The surface this nanobody covers on the ribonuclease P protein component from Pseudomonadota combines an exposed helix face, neighboring strands and a lysine-rich loop. It offers nonpolar patches, an acidic side chain and a positively charged edge. All structures and outcomes here are computed rather than measured, so every effect on binding should be read as a prediction.

Target sequence: MKVSSLKGNAKFDSIFISNDYQIQAGPFKILLKKNRTNDLSLGLIIPKKKIALASNRNFVKRRVREIIRNEKFLGHDIIFLVKQKIKDFDKTKVKNHINNLKRKLESISNATQSNQ

Starting nanobody: EVQLVESGGGLVQAGGSLRLSCVASGIDVDASRMAWYRQPPGNERDWVATIDDDGTDYADSVKGRFTVSRDNAKNTLYLQMNSLEPEDTATYYCWDAIDEIWGQGTLVTVSS

The two are predicted to dock like this:
């Protein structure tokens, strides 16, 4: 299943202004908005000042792509962002936060599907 | 306390230039995704330009005339506006997407 990059900064920014769901776990936040297509797209905001090392930013990017690669999220635009600086990057704590996001995303998806 | 304060607006003749400033406190402008929006009189707020670690982008109507930049030492976001047209008349707002904070705006009036 393909996860496309969000295109167009106006569209990207509009999701911050108007979205269907917001979830947070630790320093991470996800915004989710239903689109009018059957595509799944992802925007990543991981500032260098919040996660300094490129390898650590890449670790986060890979984990986030893994948790959203799911047919349940087709038809959605998703933004992942680092809201708080991570002073001491701990891969175990980061994975736990991302797994918490996964659980919250699955809860939203199940509730949405029950309305068919 | 996070605050964004815009300045540099005013009255300018068509073809002229202005530089807008947005001074941030409580956050670092280079630790977020920052944007400029504008609200023409009687209209909705329109996207103008965005800057983050990955670069800059502009609305089609301002490409080639406007430049967004930031000075991390002064914790300030800038919008350089050249070749101004009467259609650029608006209140200009600074926006921090991650922290979801707007400034209070600065008025730009472009006379013909």
């Amino acid at each position: 299943m393909k996860v496309s990059s969000l295109k167009g900064n106006a569209k990207f920014d509009s999701i911050f202004i108007s979205n269907d769901y917001q979830i947070q776990a630790g320093p991470f936040k996800i915004l989710l908005k239903k689109n009018r297509t059957n595509d799944l797209s992802l925007g990543l905001i991981i500032p260098k000042k919040k996660i300094a090392l490129a390898s650590n930013r890449n670790f986060v990017k890979r984990r986030v792509r893994e948790i959203i690669r799911n047919e349940k999220f087709l038809g959605h635009d998703i933004i992942f962002l680092v809201k708080q600086k991570i002073k001491d990057f701990d891969k175990t704590k980061v994975k736990n936060h991302i797994n918490n996001l996964k659980r919250k995303l699955e809860s939203i998806s199940n509730a949405t599907q029950s309305n068919q | 306390e996070v605050q964004l304060v815009e300045s540099g607006g005013g009255l300018v003749q068509a073809g002229g230039s202005l530089r807008l400033s947005c001074v941030a406190s409580g956050i670092d402008v280079d630790a977020s995704r920052m944007a400029w929006y504008r609200q023409p009189p009687g209209n909705e707020r329109d996207w103008v330009a965005t800057i983050d670690d990955d670069g800059t982008d502009y609305a089609d109507s301002v490409k080639g005339r406007f430049t967004v930049s930031r000075d991390n030492a002064k914790n300030t976001l800038y919008l350089q506006m050249n070749s101004l047209e009467p259609e650029d008349t608006a209140t200009y707002y600074c926006w921090d997407a991650i922290d979801e904070i707007w400034g209070q705006g600065t008025l730009v009036t472009v006379s013909s």

Numbering runs sequentially along each chain and follows no antibody scheme. In the starting model, the target helix carries N9, A10, F12, D13, F16 and I17, and it meets the binder's R33, Y37, W47, T50, D57, W95, A97 and W102. The target's loop lysines K48, K49 and K50 face the binder's D28, D30, A31 and D53. In CDR3, I98 rests against the target's I45, P47 and K83, while E100 pairs with the target's K29. Each mutant is compared with the current lead, the best design up to that point.

T to L at position 50, in CDR2, is predicted to strengthen binding greatly. Threonine lies against the target's N9 and hydrogen-bonds to its D13, whereas leucine keeps only the N9 contact. The binder's W47 now touches D13, while its A31 loses a backbone hydrogen bond to the target's K50 and its Y37 leaves the target's I17. A nonpolar side chain may suit this spot well enough to outweigh the lost bonds. The L50 mutant becomes the current lead.

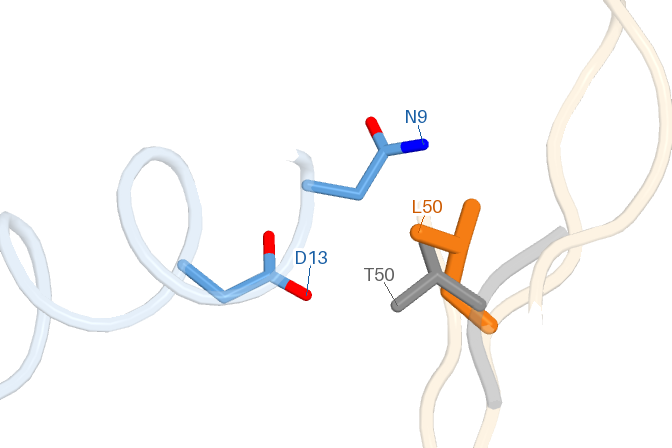
T to L at position 50 beside N9 and D13, with the old side chain in gray, the new one in orange and target residues in blue. Only one of the repeated predictions is pictured each time, with dashes for its possible hydrogen bonds; the discussion ignores those that don't recur across predictions.

L to I at position 50 is inferior by the score. Both isomers sit against the target's N9, so the contacts do not explain the difference. Isoleucine branches closer to the backbone and places its end methyl groups differently, and that overall shape may fit less comfortably. Leucine stays.

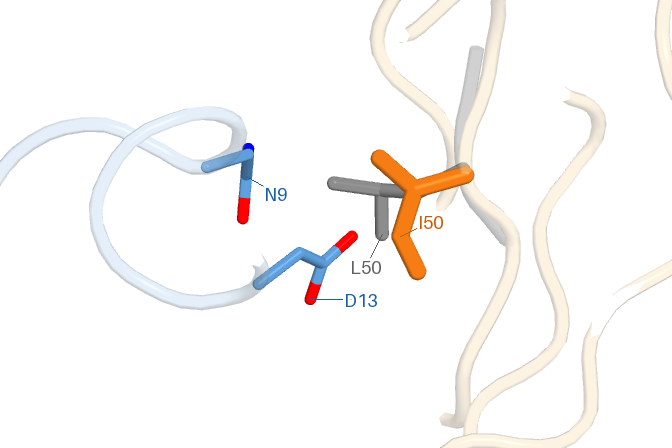
L to I at position 50, near the target's N9 and D13.

A to T at position 31, in CDR1, is predicted to bind much more weakly. Alanine's methyl group lies against the target's K49, but the threonine mutant cannot be placed on the target with confidence. The added branch and hydroxyl may crowd the lysine loop, although there is no dependable structure to confirm this.

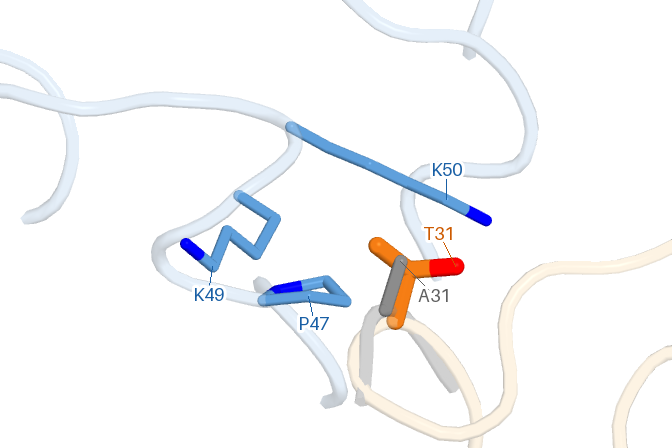
A to T at position 31, with the target's P47, K49 and K50.

R to Y at position 33, also in CDR1, underperforms badly in silico. Arginine does several jobs on the target: it hydrogen-bonds to N9, forms a salt bridge with D13 and lies along F12 and I45. The tyrosine mutant has no reliable binding geometry. A phenol offers nonpolar surface and a hydroxyl, but probably cannot stand in for a flexible chain ending in a positive charge.

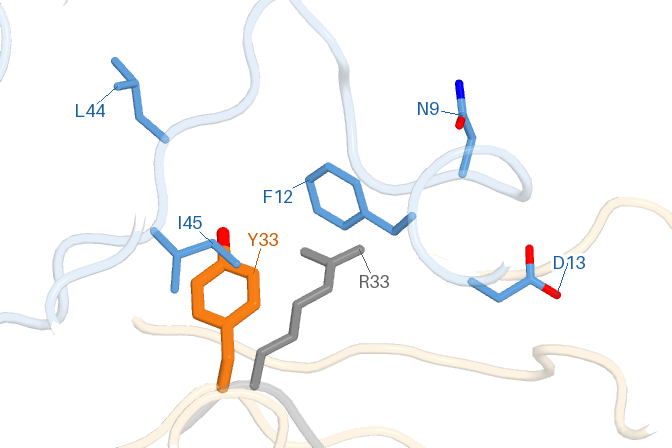
R to Y at position 33, among the target's N9, F12, D13, L44 and I45.

L to Y at position 50 is predicted to be highly damaging. Leucine touches the target's N9, while tyrosine finds no consistent partner. The binder's R33 and D57 both lose their hydrogen bonds to N9, and its W47 slips off the target's A10. A new contact between the binder's I98 and the target's L81 does not compensate. The ring seems too bulky, disturbing the neighbors that hold the helix.

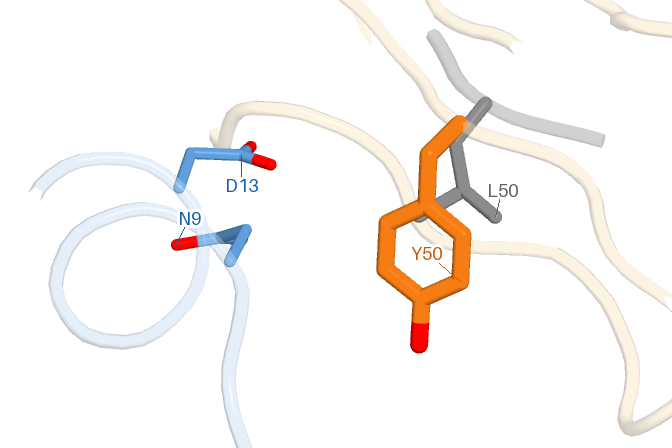
L to Y at position 50, shown with the target's N9 and D13.

R to W at position 33 is predicted to weaken binding sharply. Arginine's contacts with the target's N9, F12, D13 and I45 give way to an uncertain pose. An indole could in principle cover nonpolar residues, but it is rigid and cannot form the salt bridge with D13, which may be why the extra surface does not help.

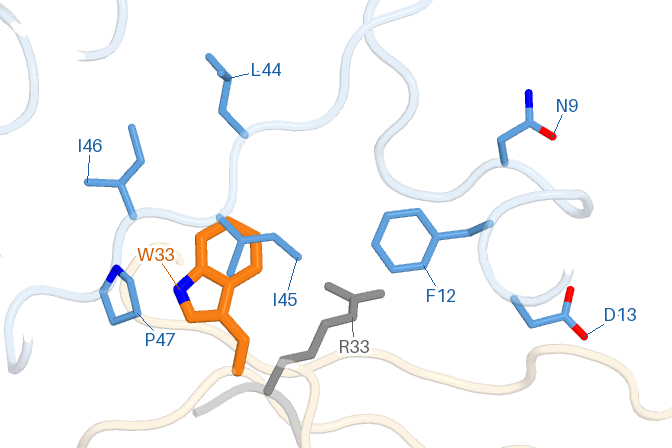
R to W at position 33, with the target's N9, F12, D13, L44, I45, I46 and P47.

I to K at position 98, in CDR3, is far inferior by the score. In the current lead, isoleucine nestles against the target's I45, P47 and K83, and a backbone hydrogen bond also links it to K83. With lysine, no convincing complex emerges. The substitution likely trades a well-fitted hydrophobic group for a positive charge in an area already rich in lysines.

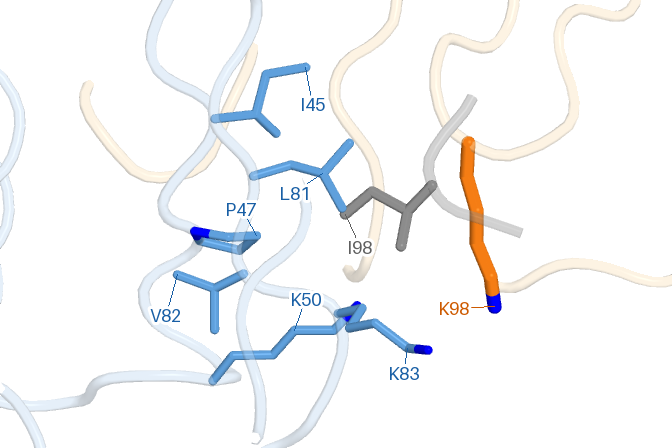
I to K at position 98, facing the target's I45, P47, K50, L81, V82 and K83.

I to V at position 98 also underperforms by a wide margin in silico. Valine still touches the target's K83, but the backbone hydrogen bond and the contacts with I45 and P47 disappear. The binder's W47 loses a hydrogen bond to the target's D13 and its W95 loses contact with the same residue, while its Y37 picks up D13 and I17. Valine is just one carbon shorter, which suggests that this patch needs reach as well as hydrophobicity.

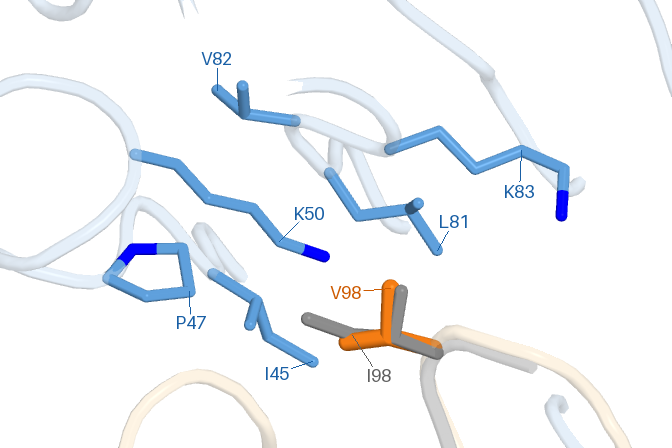
I to V at position 98, alongside the target's I45, P47, K50, L81, V82 and K83.

With I to P at position 98, the nanobody is predicted to bind far more weakly. Isoleucine's fit against the target's I45, P47 and K83 is replaced by a placement too uncertain to interpret. Proline has a short reach, lacks a backbone NH and restricts the shape of the loop, and any of these could contribute. I98 is retained.

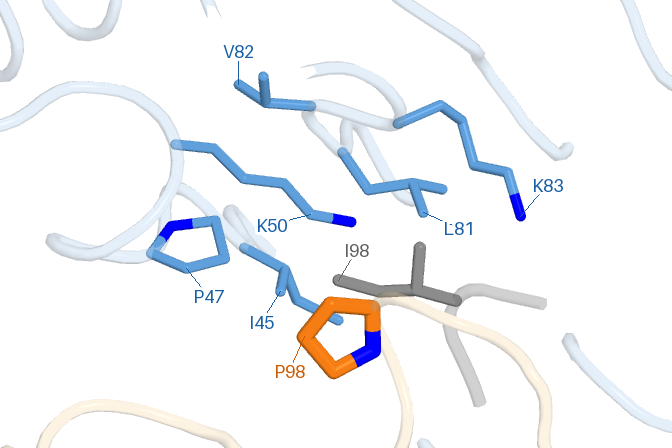
I to P at position 98, with the target's I45, P47, K50, L81, V82 and K83.

D to G at position 30, in CDR1, is predicted to be very damaging. Aspartate lies against the target's K49 and forms a salt bridge with it, whereas glycine only grazes that lysine. The binder's A31 gains contact with the target's K50, but its R33 comes away from the target's I45. Losing the charge pair probably loosens CDR1, and glycine's flexibility may add to the effect.

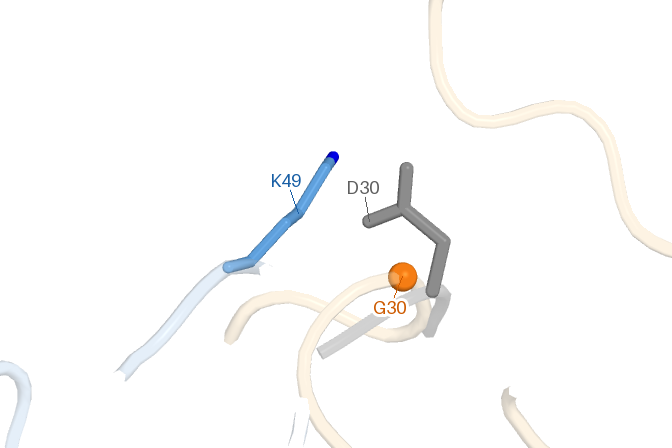
D to G at position 30, next to the target's K49.

A to D at position 31 is predicted to weaken binding severely. Alanine fits against the target's K49, and the aspartate mutant yields no trustworthy pose. An acid might seem a natural partner for a run of lysines, but a salt bridge needs room and a suitable orientation. As with threonine, the larger side chain may simply not fit.

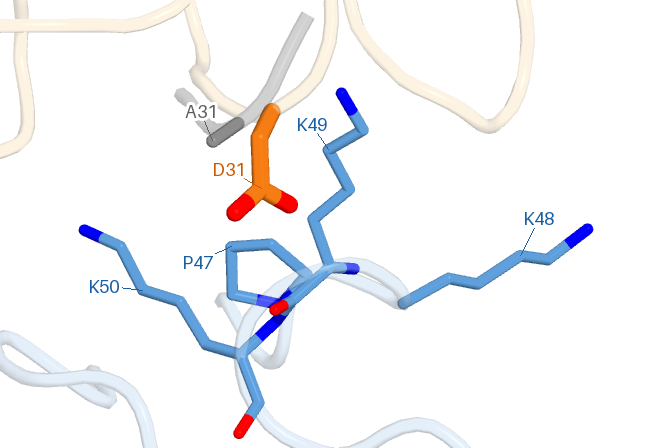
A to D at position 31, with the mutant overlaid on the earlier design's pose near the target's P47, K48, K49 and K50.

D to F at position 53, in CDR2, is markedly inferior by the score. Aspartate hydrogen-bonds to the backbone of the target's K48, while the phenylalanine mutant does not dock with any certainty. A phenyl ring cannot replace that bond, and it removes a negative charge beside a basic loop. Lost polarity and added bulk are both plausible causes.

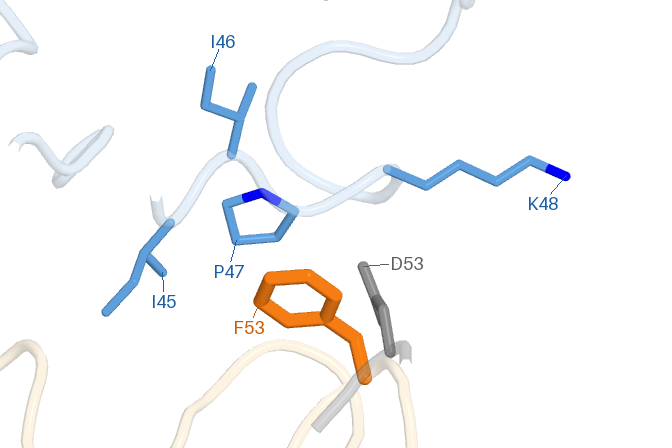
D to F at position 53, by the target's I45, I46, P47 and K48.

D to Q at position 30 underperforms heavily in silico. Glutamine still lies against the target's K49, but offers a neutral hydrogen bond in place of the salt bridge. The binder's Y37 regains the target's I17, and its R33 again loses the target's I45. Taken with glycine, this suggests that the negative charge matters and that touching the lysine is not enough.

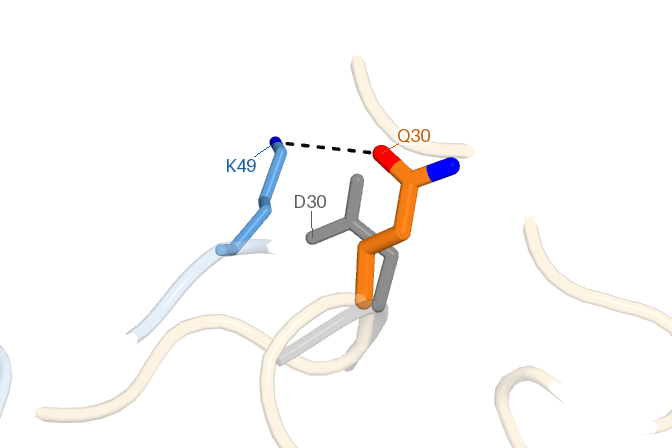
D to Q at position 30, shown with the target's K49.

R to H at position 33 is predicted to bind much more weakly. Histidine keeps contact with the target's F12 and I45 and adds F16, but gives up the hydrogen bond to N9 and the salt bridge with D13. The binder's W47 loses the target's N9 and A10, and its L50 loses N9, although its D54 forms a new salt bridge with the target's K7. Shorter and mostly uncharged, histidine appears to preserve arginine's nonpolar role without its hold on the polar part of the helix.

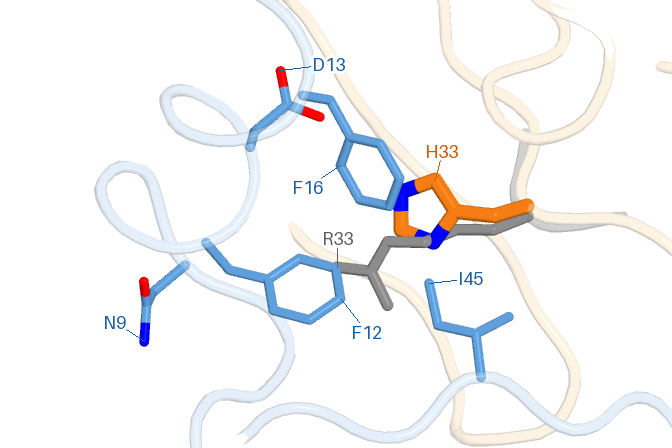
R to H at position 33, among the target's N9, F12, D13, F16 and I45.

L to V at position 50 is predicted to be advantageous. Valine touches the target's N9 just as leucine does, so the contacts alone give no reason for the gain. Branching near the backbone cannot be the whole answer, since isoleucine shares it. Valine has roughly threonine's shape without the hydroxyl, and the series is consistent with a tight space that prefers a compact nonpolar group. The V50 mutant becomes the current lead.

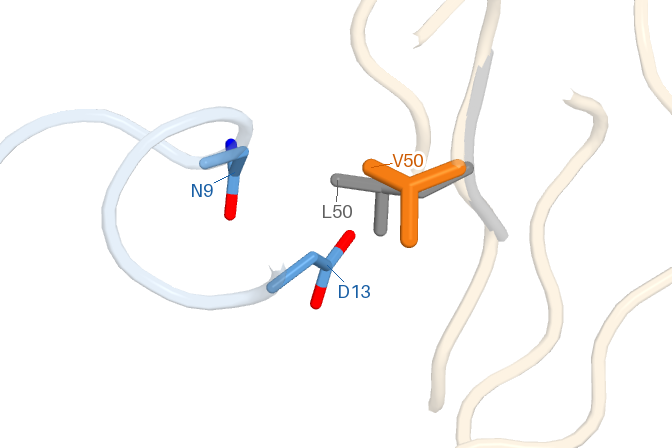
L to V at position 50, beside the target's N9 and D13.

R to P at position 33 is predicted to weaken binding drastically. In the current lead, arginine still joins the target's N9 and D13 to the nonpolar F12 and I45, and with proline the binding mode is unresolved. Like the other replacements here, proline lacks a long, charged side chain, and it may also distort the backbone.

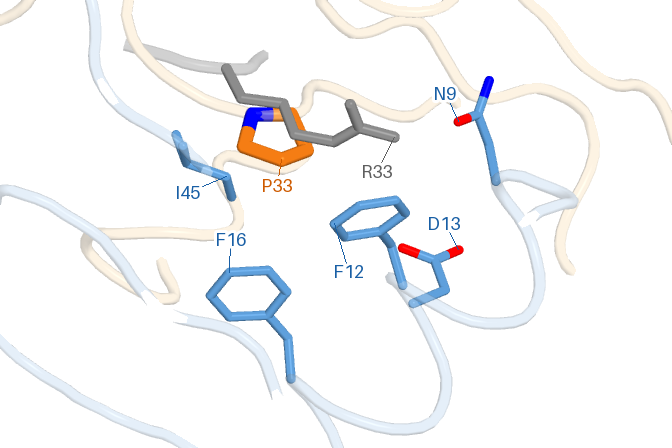
R to P at position 33, with the target's N9, F12, D13, F16 and I45.

A to L at position 31 is far inferior by the score. Alanine's contact with the target's K49 gives way to another poorly defined complex. Polar, acidic and hydrophobic replacements all fare badly at this position, and all are larger than alanine, so limited space is the simplest inference.

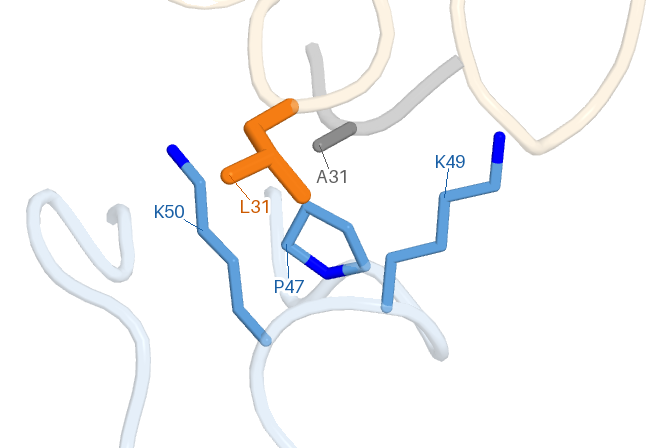
A to L at position 31, near the target's P47, K49 and K50.

W to Q at position 95, in CDR3, is predicted to be strongly damaging. Tryptophan spreads across D13, F16 and I17 on the target helix, while the glutamine mutant has no dependable pose. A narrow polar side chain probably cannot cover the nonpolar surface that the broad indole buries.

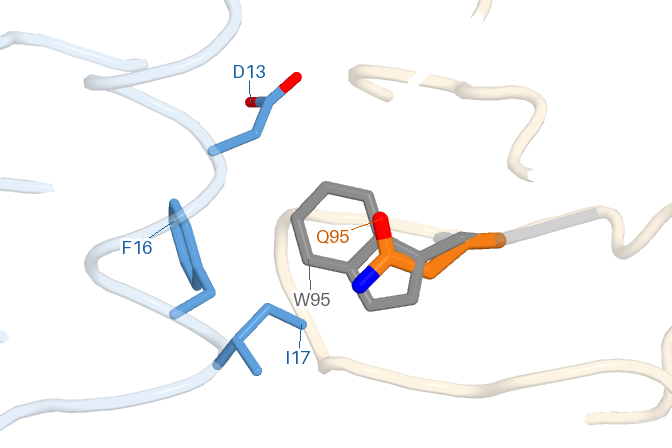
W to Q at position 95, with the mutant superimposed on the earlier design's pose beside the target's D13, F16 and I17.

D to N at position 99, in CDR3, is predicted to be tolerated, with essentially no change. Aspartate only brushes the target's K83, and asparagine makes no persistent contact. This charge seems to contribute little, unlike that of the binder's D30, which is held in a salt bridge. The current lead keeps D99.

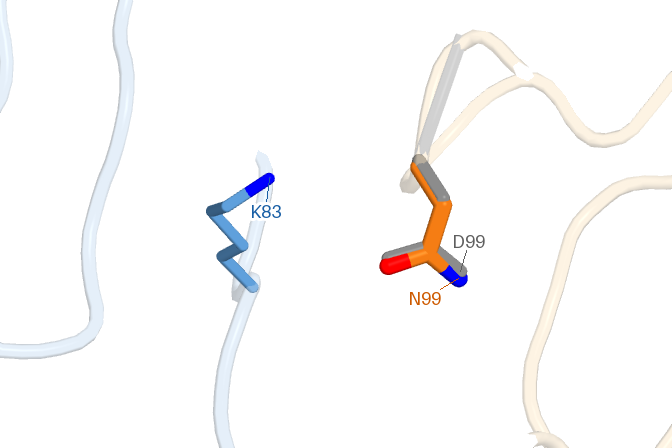
D to N at position 99, next to the target's K83.

The best design overall is the V50 mutant, which differs from the start only by T to V at position 50, reached by way of leucine. It is predicted to bind much more tightly than the starting nanobody, and its interface is modeled with confidence.

Final nanobody: EVQLVESGGGLVQAGGSLRLSCVASGIDVDASRMAWYRQPPGNERDWVAVIDDDGTDYADSVKGRFTVSRDNAKNTLYLQMNSLEPEDTATYYCWDAIDEIWGQGTLVTVSS

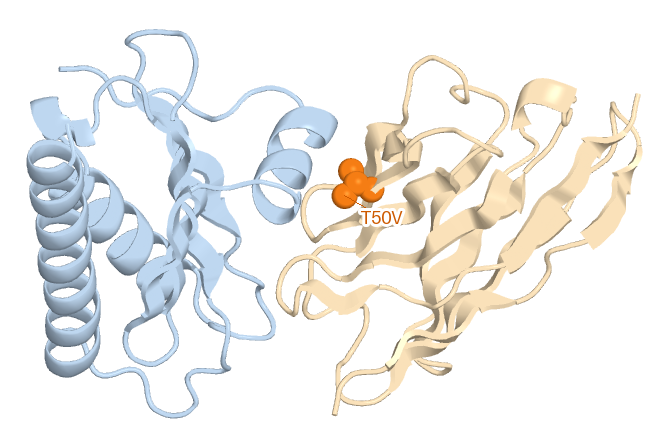
The whole final complex, with the target in pale blue, the binder in pale orange and the side chain that differs from the start as orange spheres.

Against the target helix, the predictions favor arginine at binder position 33, reaching N9 and D13 while lying along F12 and I45, and tryptophan at 95, covering F16 and I17. They favor a compact nonpolar residue at 50 beside the target's N9, with valine the best of those tried. At 98 they favor isoleucine, which is long enough to span the target's I45, P47 and K83. The binder's W47, D57, A97, E100 and W102 complete the modeled interface, but no substitution tests their importance.

Along the lysine loop, the predictions favor aspartate at 30 to pair with the target's K49, aspartate at 53 to meet the backbone of its K48, and a side chain as small as alanine at 31. Position 99 accepts either aspartate or asparagine. The modeled results argue against rings at 33, aromatic bulk at 50 or 53, enlarging 31, neutralizing 30, a small polar residue at 95, and a shorter or positively charged side chain at 98.